Client: What surface does this minibinder cover on its target, acyl-CoA-binding protein?

Target: MSDLKTQFDEAVNYIQTAEGDFKPSNELKLEFYALYKQATEGDVSGKKPGMLDVVGRAKYNAWEEKKGMSSEDAMQKYIDKLESLKQG

Starting binder: SKSILKKQLKENYERLKRLVEETGFDSSQLRRAIRRAERALRNGDDEEIISILIDIVIWIEMIEDSERRKKQ

Predicted structure:
């Protein structure tokens, strides 16, 4: 049985390298991004992007919604979300 | 405005292309994202430009993070 960090790293690699029909929506891309950042860097940090930076604000807001989540919980939620998409 | 979004896409597209050249990172999803960005620069509406911009700025951040980890 692989440990959590190993499973998380494999899930991240899978998403970066998946072939075929894996085409997540923008909302799903932001969810994976936010969980990745919460898992690897913790609570949202840095300057909130200016309002003309639409994409930067979307990324910041998604990460901010995960504030308080532990690294381990974020890793597990990332893995679970990917597995749900594979079964669906 | 549309010109601001296209400027952001062009700048990030060029940054991504340079980063790919420097690191050698390659995948079919990355190549597809690059082609989508090129198409959107030619004739994308705001919605398509925002969509691919999200994708490529996340690509840039993930590749840069991977490169930082290799240097440890």
């Amino acid at each position: 049985m692989s440990d959590l960090k190993t499973q998380f790293d494999e899930a991240v690699n899978y998403i970066q390298t998946a072939e075929g029909d894996f085409k997540p929506s923008n909302e799903l891309k932001l969810e994976f991004y936010a969980l990745y950042k919460q898992a690897t860097e913790g609570d949202v940090s840095g300057k909130k992007p200016g309002m003309l930076d639409v994409v930067g604000r979307a990324k910041y807001n998604a990460w901010e919604e995960k504030k308080g989540m532990s690294s381990e919980d974020a890793m597990q939620k990332y893995i679970d979300k990917l597995e749900s998409l594979k079964q669906g | 405005s549309k010109s601001i979004l296209k400027k952001q896409l062009k700048e990030n597209y060029e940054r991504l292309k340079r980063l790919v050249e420097e690191t050698g990172f390659d995948s079919s999803q990355l190549r597809r994202a690059i082609r989508r960005a090129e198409r959107a620069l030619r004739n994308g509406d705001d919605e398509e430009i925002i969509s691919i911009l999200i994708d490529i700025v996340i690509w840039i951040e993930m590749i840069e993070d991977s490169e930082r980890r290799k240097k440890q």

Consultant: A mostly helical face where lysines and tyrosines mix with nonpolar side chains. The binder's third helix lies across it, while its second helix meets a neighboring loop. Every structure and outcome here is a computed prediction, with no measurement behind it. Each round edits the template, the best binder so far.

Client: What comes of isoleucine 54 to methionine with aspartate 65 to glutamate?

Consultant: The pair is computed to be very unfavorable. On the third helix, Ile54 rests against target Asn26, Leu30 and Val55, and Asp65 hydrogen-bonds to target Tyr36. The variant has no reliable placement, so its contacts are unknown and neither edit can be singled out.

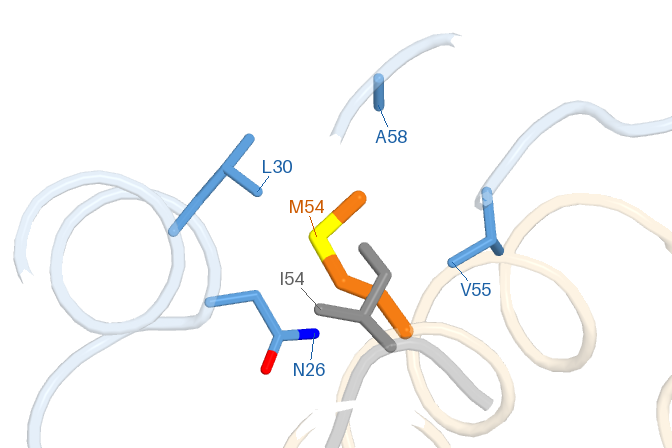
Isoleucine 54 to methionine, with the old side chain gray, the new one orange, and target residues including Asn26, Leu30 and Val55 blue. In every panel, a dashed line is a polar contact in that particular model; a bond that most other predictions lack is treated as absent in the text.

Client: And leucine 53 to isoleucine with aspartate 65 to glutamate?

Consultant: That underperforms badly in silico. Binder Leu53 touches target Val55, but the variant's position is uncertain. The recurring glutamate may be too long for the bond to target Tyr36, though it is not tested alone.

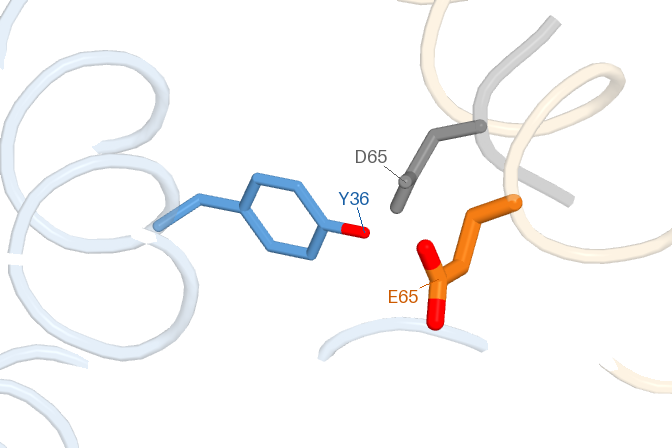
Aspartate 65 to glutamate, beside target Tyr36.

Client: How about glutamine 29 to glutamate, aspartate 55 to glutamate and methionine 62 to leucine?

Consultant: They are expected to hurt greatly. The original residues respectively bond to the target's Ala18 backbone, form a salt bridge with its Lys29 and lean on its Tyr36. Conservative as the edits look, no dependable arrangement emerges.

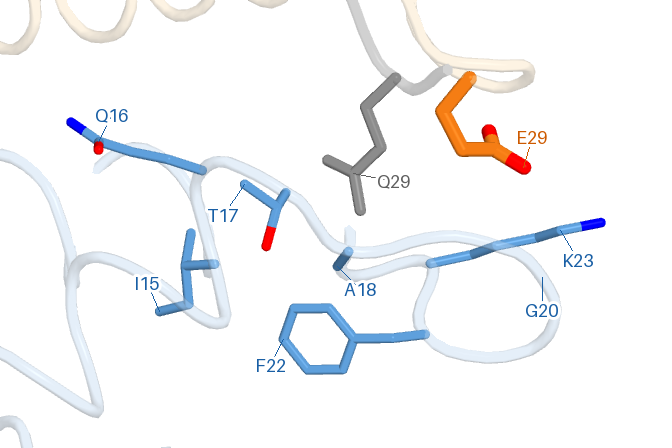
Glutamine 29 to glutamate, near target Gln16, Thr17 and Ala18.

Client: What does methionine 62 to glutamate do alone?

Consultant: It is far inferior by the score. Met62 lies against target Tyr36, and the variant cannot be placed with confidence. In this template, a charge beside that ring may cost more than it returns.

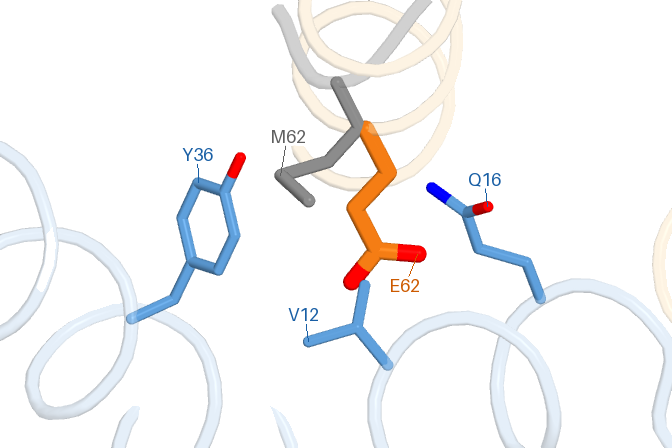
Methionine 62 to glutamate, with target Val12, Gln16 and Tyr36.

Client: And isoleucine 54 to phenylalanine, aspartate 55 to glutamate and glutamate 61 to glycine?

Consultant: The set is computed to be strongly unfavorable, with no clear binding mode. Glu61 hydrogen-bonds to target Tyr33 and pairs with target Lys37 and Lys59, which glycine has no side chain to do. The added bulk at 54 or length at 55 could also contribute.

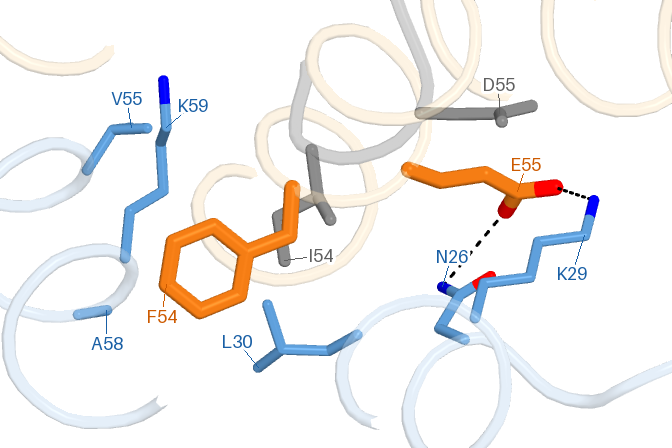
Isoleucine 54 to phenylalanine and aspartate 55 to glutamate, near target Asn26, Lys29, Leu30 and Val55.

Client: What about aspartate 65 to phenylalanine?

Consultant: This single edit is expected to hurt severely, and it leaves the complex uncertain. Phenylalanine cannot keep the hydrogen bond to target Tyr36, and its rigid ring may be too large for the spot.

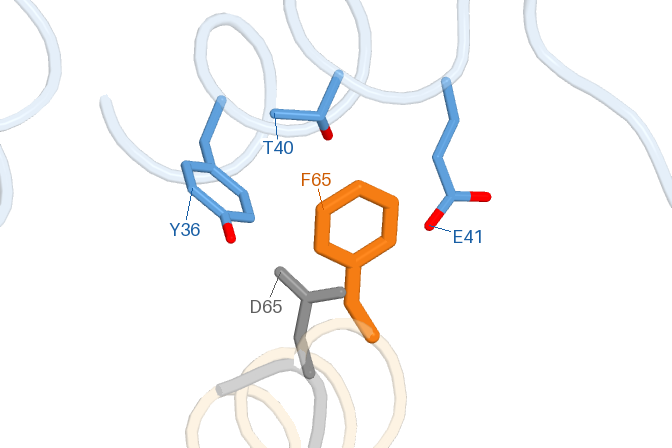
Aspartate 65 to phenylalanine, with target Tyr36, Thr40 and Glu41.

Client: How do leucine 53 to isoleucine and isoleucine 58 to tryptophan fare?

Consultant: In silico they underperform by a wide margin. Position 53 still touches target Val55. Ile58 sits against target Lys29 and Tyr33, whereas tryptophan reaches target Phe32, Tyr33, Tyr36 and Tyr78. The binder shifts, gaining some contacts but losing its bonds to target Ala18 and Glu19. The large ring plausibly displaces the rest of the interface.

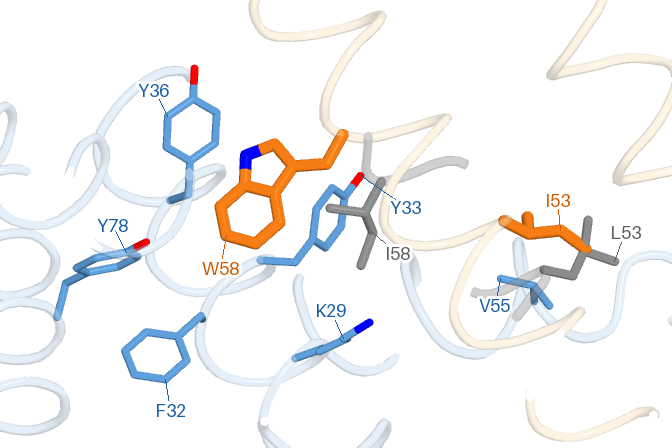
Isoleucine 58 to tryptophan and leucine 53 to isoleucine, among target Phe32, Tyr33, Tyr36, Val55 and Tyr78.

Client: And isoleucine 58 to methionine with methionine 62 to isoleucine?

Consultant: By the score, the swap is much inferior. The original pair covers target Lys29, Tyr33 and Tyr36, while the variant finds no trustworthy fit. Both positions stay nonpolar, which suggests that shape matters.

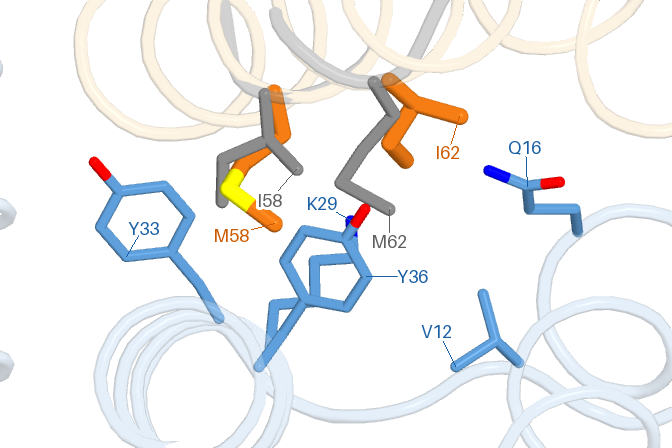
Isoleucine 58 to methionine and methionine 62 to isoleucine, laid onto the template's pose near target Lys29, Tyr33 and Tyr36.

Client: What of arginine 32 to lysine, aspartate 55 to asparagine and glutamate 61 to tyrosine?

Consultant: They are computed to be highly unfavorable, with the placement unresolved. Arg32 only grazes target Gly20. The likelier cost is removing the two acids that pair with target Lys29, Lys37 and Lys59.

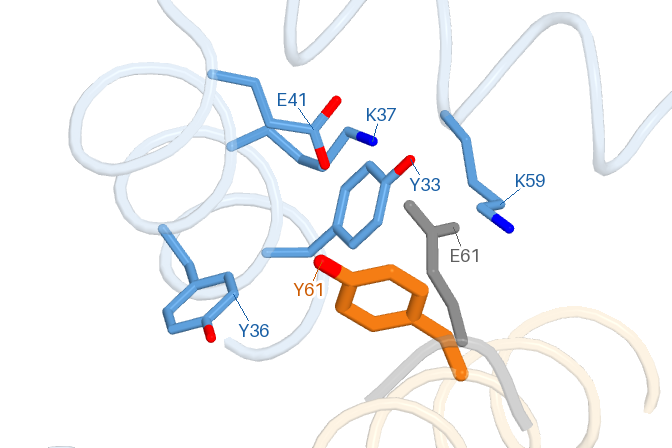
Glutamate 61 to tyrosine, near target Tyr33, Lys37 and Lys59.

Client: And leucine 53 to isoleucine with aspartate 65 to tryptophan?

Consultant: That is expected to hurt a great deal, so the starting design remains the template. The edited positions face target Val55 and Tyr36, but their new contacts cannot be read reliably. As with phenylalanine, a large ring at 65 may fit poorly.

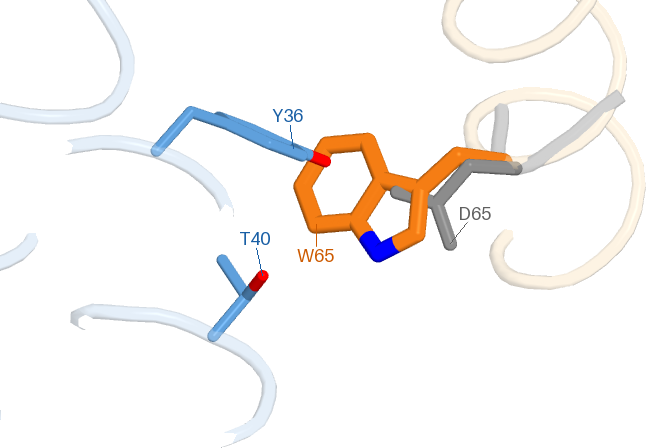
Aspartate 65 to tryptophan, laid onto the template's pose beside target Tyr36 and Thr40.

Client: What happens with isoleucine 54 to leucine?

Consultant: It outperforms the start in silico and becomes the template. Leucine meets the same target residues, Asn26, Leu30 and Val55, and binder Phe25 gains contact with target Thr17. Moving the side chain's branch outward may improve the fit, though the unchanged partners do not establish that.

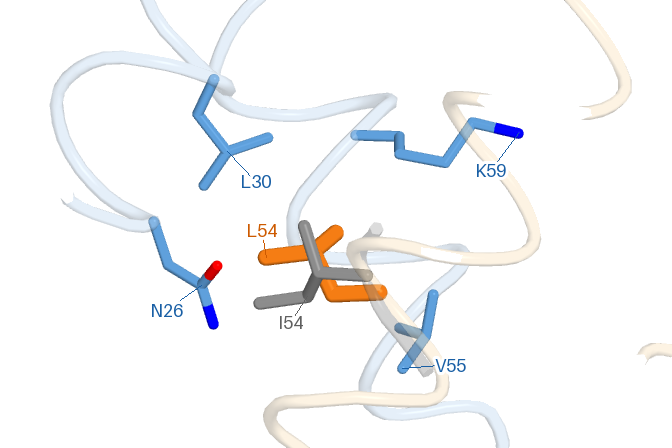
Isoleucine 54 to leucine, among target Asn26, Leu30, Val55 and Lys59.

Client: How about glutamine 29 to lysine, glutamate 61 to aspartate and aspartate 65 to isoleucine?

Consultant: The combination is computed to be favorable, and all three join the template. Binder position 29 now bonds to the target backbone at Ile15 instead of Ala18 and Phe22. Asp61 keeps target Tyr33 and Lys59 but gives up the bridge to Lys37. Ile65 trades a hydrogen bond for packing against target Tyr36 and Glu41.

Both former acids sit near target Glu41, so less repulsion is a plausible reason, although no edit is isolated. Elsewhere, binder Ser51 and Leu54 gain contact with target Lys29, while the binder's loop loosens from target Gln16 and Thr17.

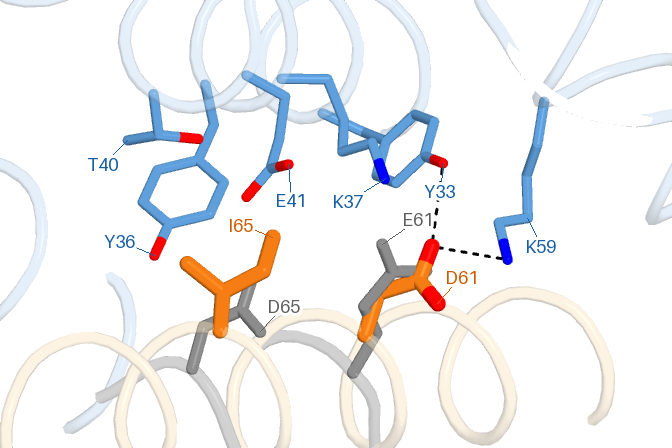
Glutamate 61 to aspartate and aspartate 65 to isoleucine, with target Tyr33, Tyr36, Glu41 and Lys59.

Client: And phenylalanine 25 to histidine?

Consultant: It is about level by the score and is not kept. This loop residue only brushes target Gln16, and histidine holds no lasting contact. A distant new bond from binder Gln8 to target Asp53 brings no clear gain.

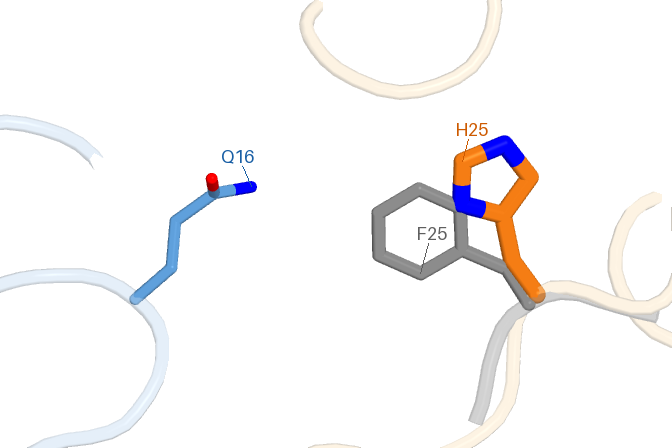
Phenylalanine 25 to histidine, near target Gln16.

Client: What about serine 27 to alanine, serine 28 to alanine and isoleucine 58 to tyrosine?

Consultant: They underperform heavily in silico, with no credible placement. Ser27 hardly reaches target Gln16, but Ser28 hydrogen-bonds to target Glu19, and Ile58 lies against target Tyr33. Losing the hydroxyl at 28 or putting another ring at 58 could explain it.

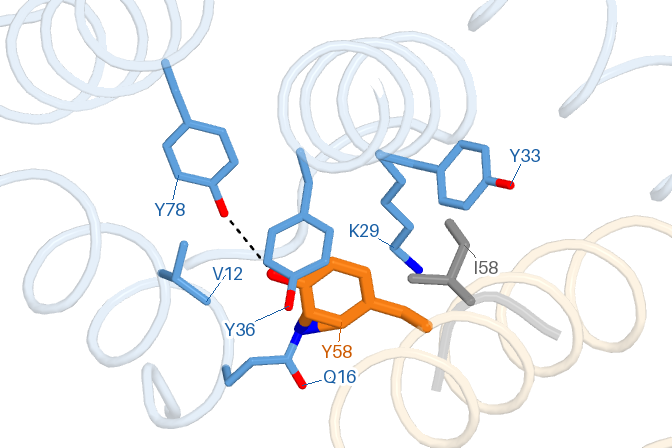
Isoleucine 58 to tyrosine, near target Lys29, Tyr33, Tyr36 and Tyr78.

Client: And phenylalanine 25 to leucine, serine 51 to leucine and arginine 68 to tyrosine?

Consultant: These are far inferior by the score, and the geometry is uncertain. Phe25 is marginal, so I suspect the loss of Ser51's hydrogen bond to target Lys29 or Arg68's salt bridge with target Glu41.

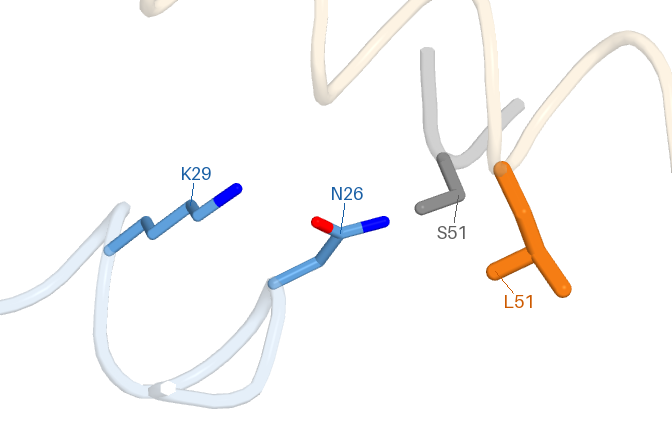
Serine 51 to leucine, beside target Asn26 and Lys29.

Client: What does aspartate 61 to phenylalanine do?

Consultant: It is expected to hurt sharply, leaving no convincing complex. Asp61 hydrogen-bonds to target Tyr33 and pairs with target Lys59. A nonpolar ring can do neither, which argues for an acid here.

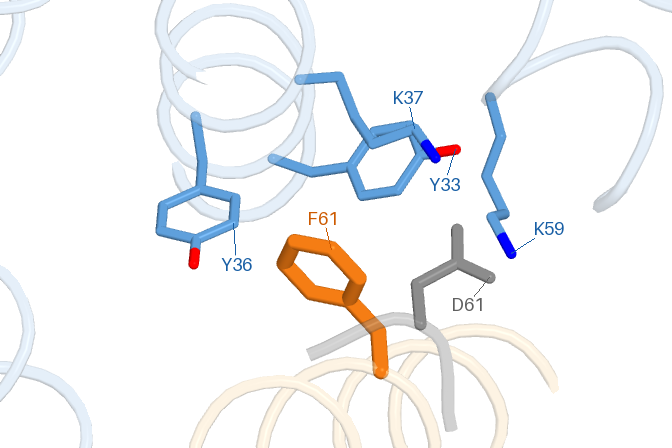
Aspartate 61 to phenylalanine, among target Tyr33, Tyr36, Lys37 and Lys59.

Client: And serine 28 to threonine?

Consultant: That is computed to be roughly neutral, so serine stays. Threonine preserves the hydrogen bond to target Glu19 and adds some packing there. The shared hydroxyl seems to be what counts.

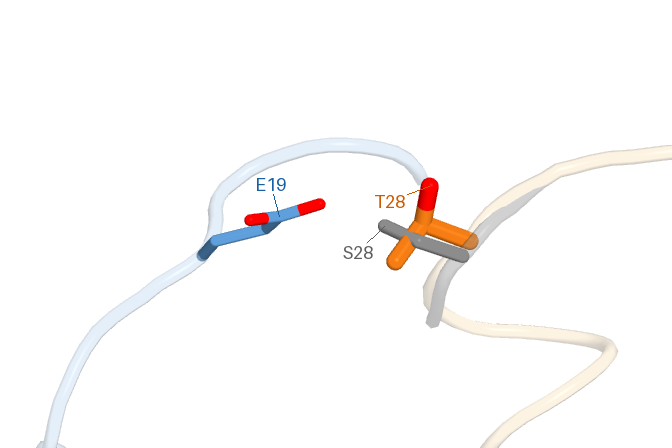
Serine 28 to threonine, beside target Glu19.

Client: How do valine 57 to serine and methionine 62 to glutamate fare?

Consultant: Together they are superior by the score, and both enter the template. Val57 simply rests against target Lys59, while serine adds a hydrogen bond. Glu62 stays against target Tyr36 and turns methionine's contact with target Gln16 into a hydrogen bond. Binder Lys29 gains bonds to target Ala18 and Glu19, though Ser51 loses its bond to target Lys29.

The same glutamate is very unfavorable alone in the starting design. Its effect apparently depends on Ser57, the earlier retained edits, or both.

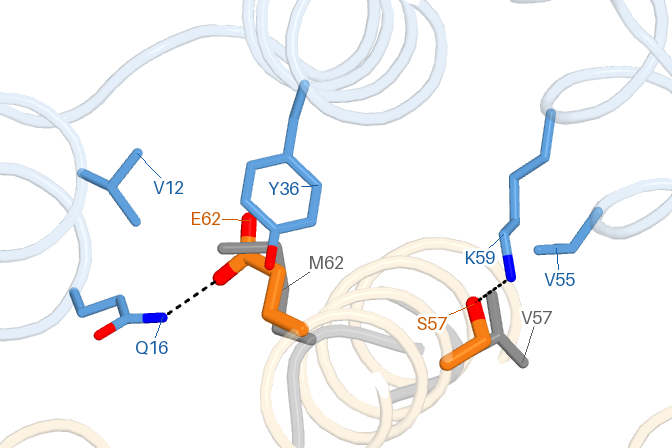
Methionine 62 to glutamate and valine 57 to serine, with target Gln16, Tyr36 and Lys59.

Client: What about threonine 23 to leucine, isoleucine 52 to serine and lysine 71 to arginine?

Consultant: They about match the template in silico and are not adopted. None of these positions steadily contacts the target, before or after. Elsewhere, binder Arg36 approaches the like charge of target Lys29, and the bond to target Ala18 goes, with little net effect.

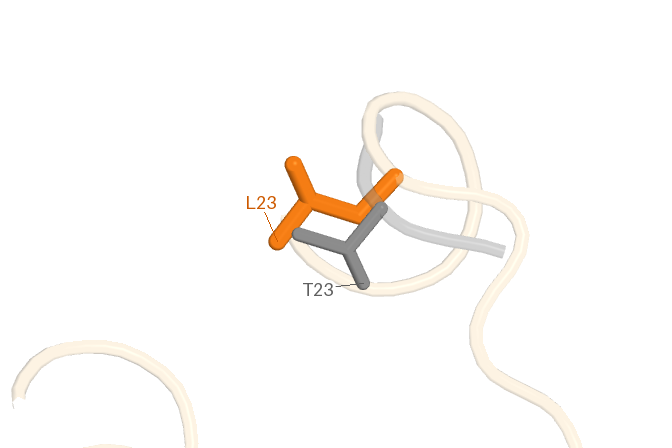
Threonine 23 to leucine, with no target residue close enough to draw.

Client: Which design is best overall?

Consultant: The one carrying Lys29, Leu54, Ser57, Asp61, Glu62 and Ile65. It far outperforms the start in silico, and its interface is predicted with confidence.

Final binder: SKSILKKQLKENYERLKRLVEETGFDSSKLRRAIRRAERALRNGDDEEIISILLDISIWIDEIEISERRKKQ

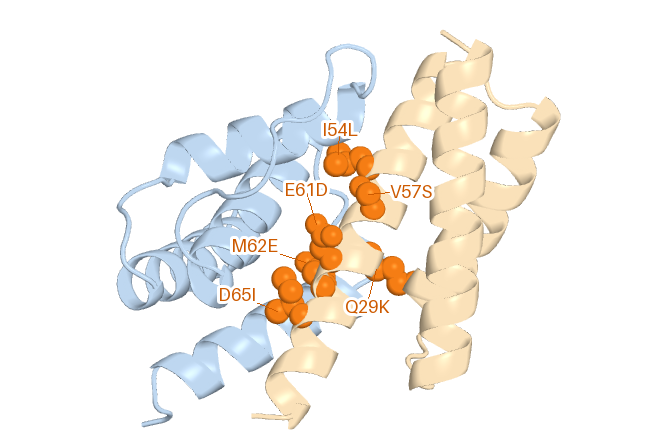
The whole final complex, with the target pale blue, the binder pale orange and side chains that differ from the start as orange spheres.

Client: So what does this target want from a binder?

Consultant: The predictions favor a helix with medium-sized nonpolar side chains: Leu54 against target Leu30 and Val55, Ile58 against target Tyr33, and Ile65 against target Tyr36. Around them they favor matched charges, with Asp55 and Asp61 meeting target Lys29 and Lys59, and Arg68 and Arg69 meeting target Glu41 and Asp9. Ser57 and Glu62, supported only as a pair in this setting, add hydrogen bonds to target Lys59 and Gln16. On the second helix, a hydroxyl at 28 and lysine at 29 hold the target's loop around Glu19.

The predictions disfavor aromatic rings at 61 and 65, and probably at 58, where they appear only alongside other edits. They also caution against removing the acids that face the target's lysines, and against assuming that an edit behaves the same in every template.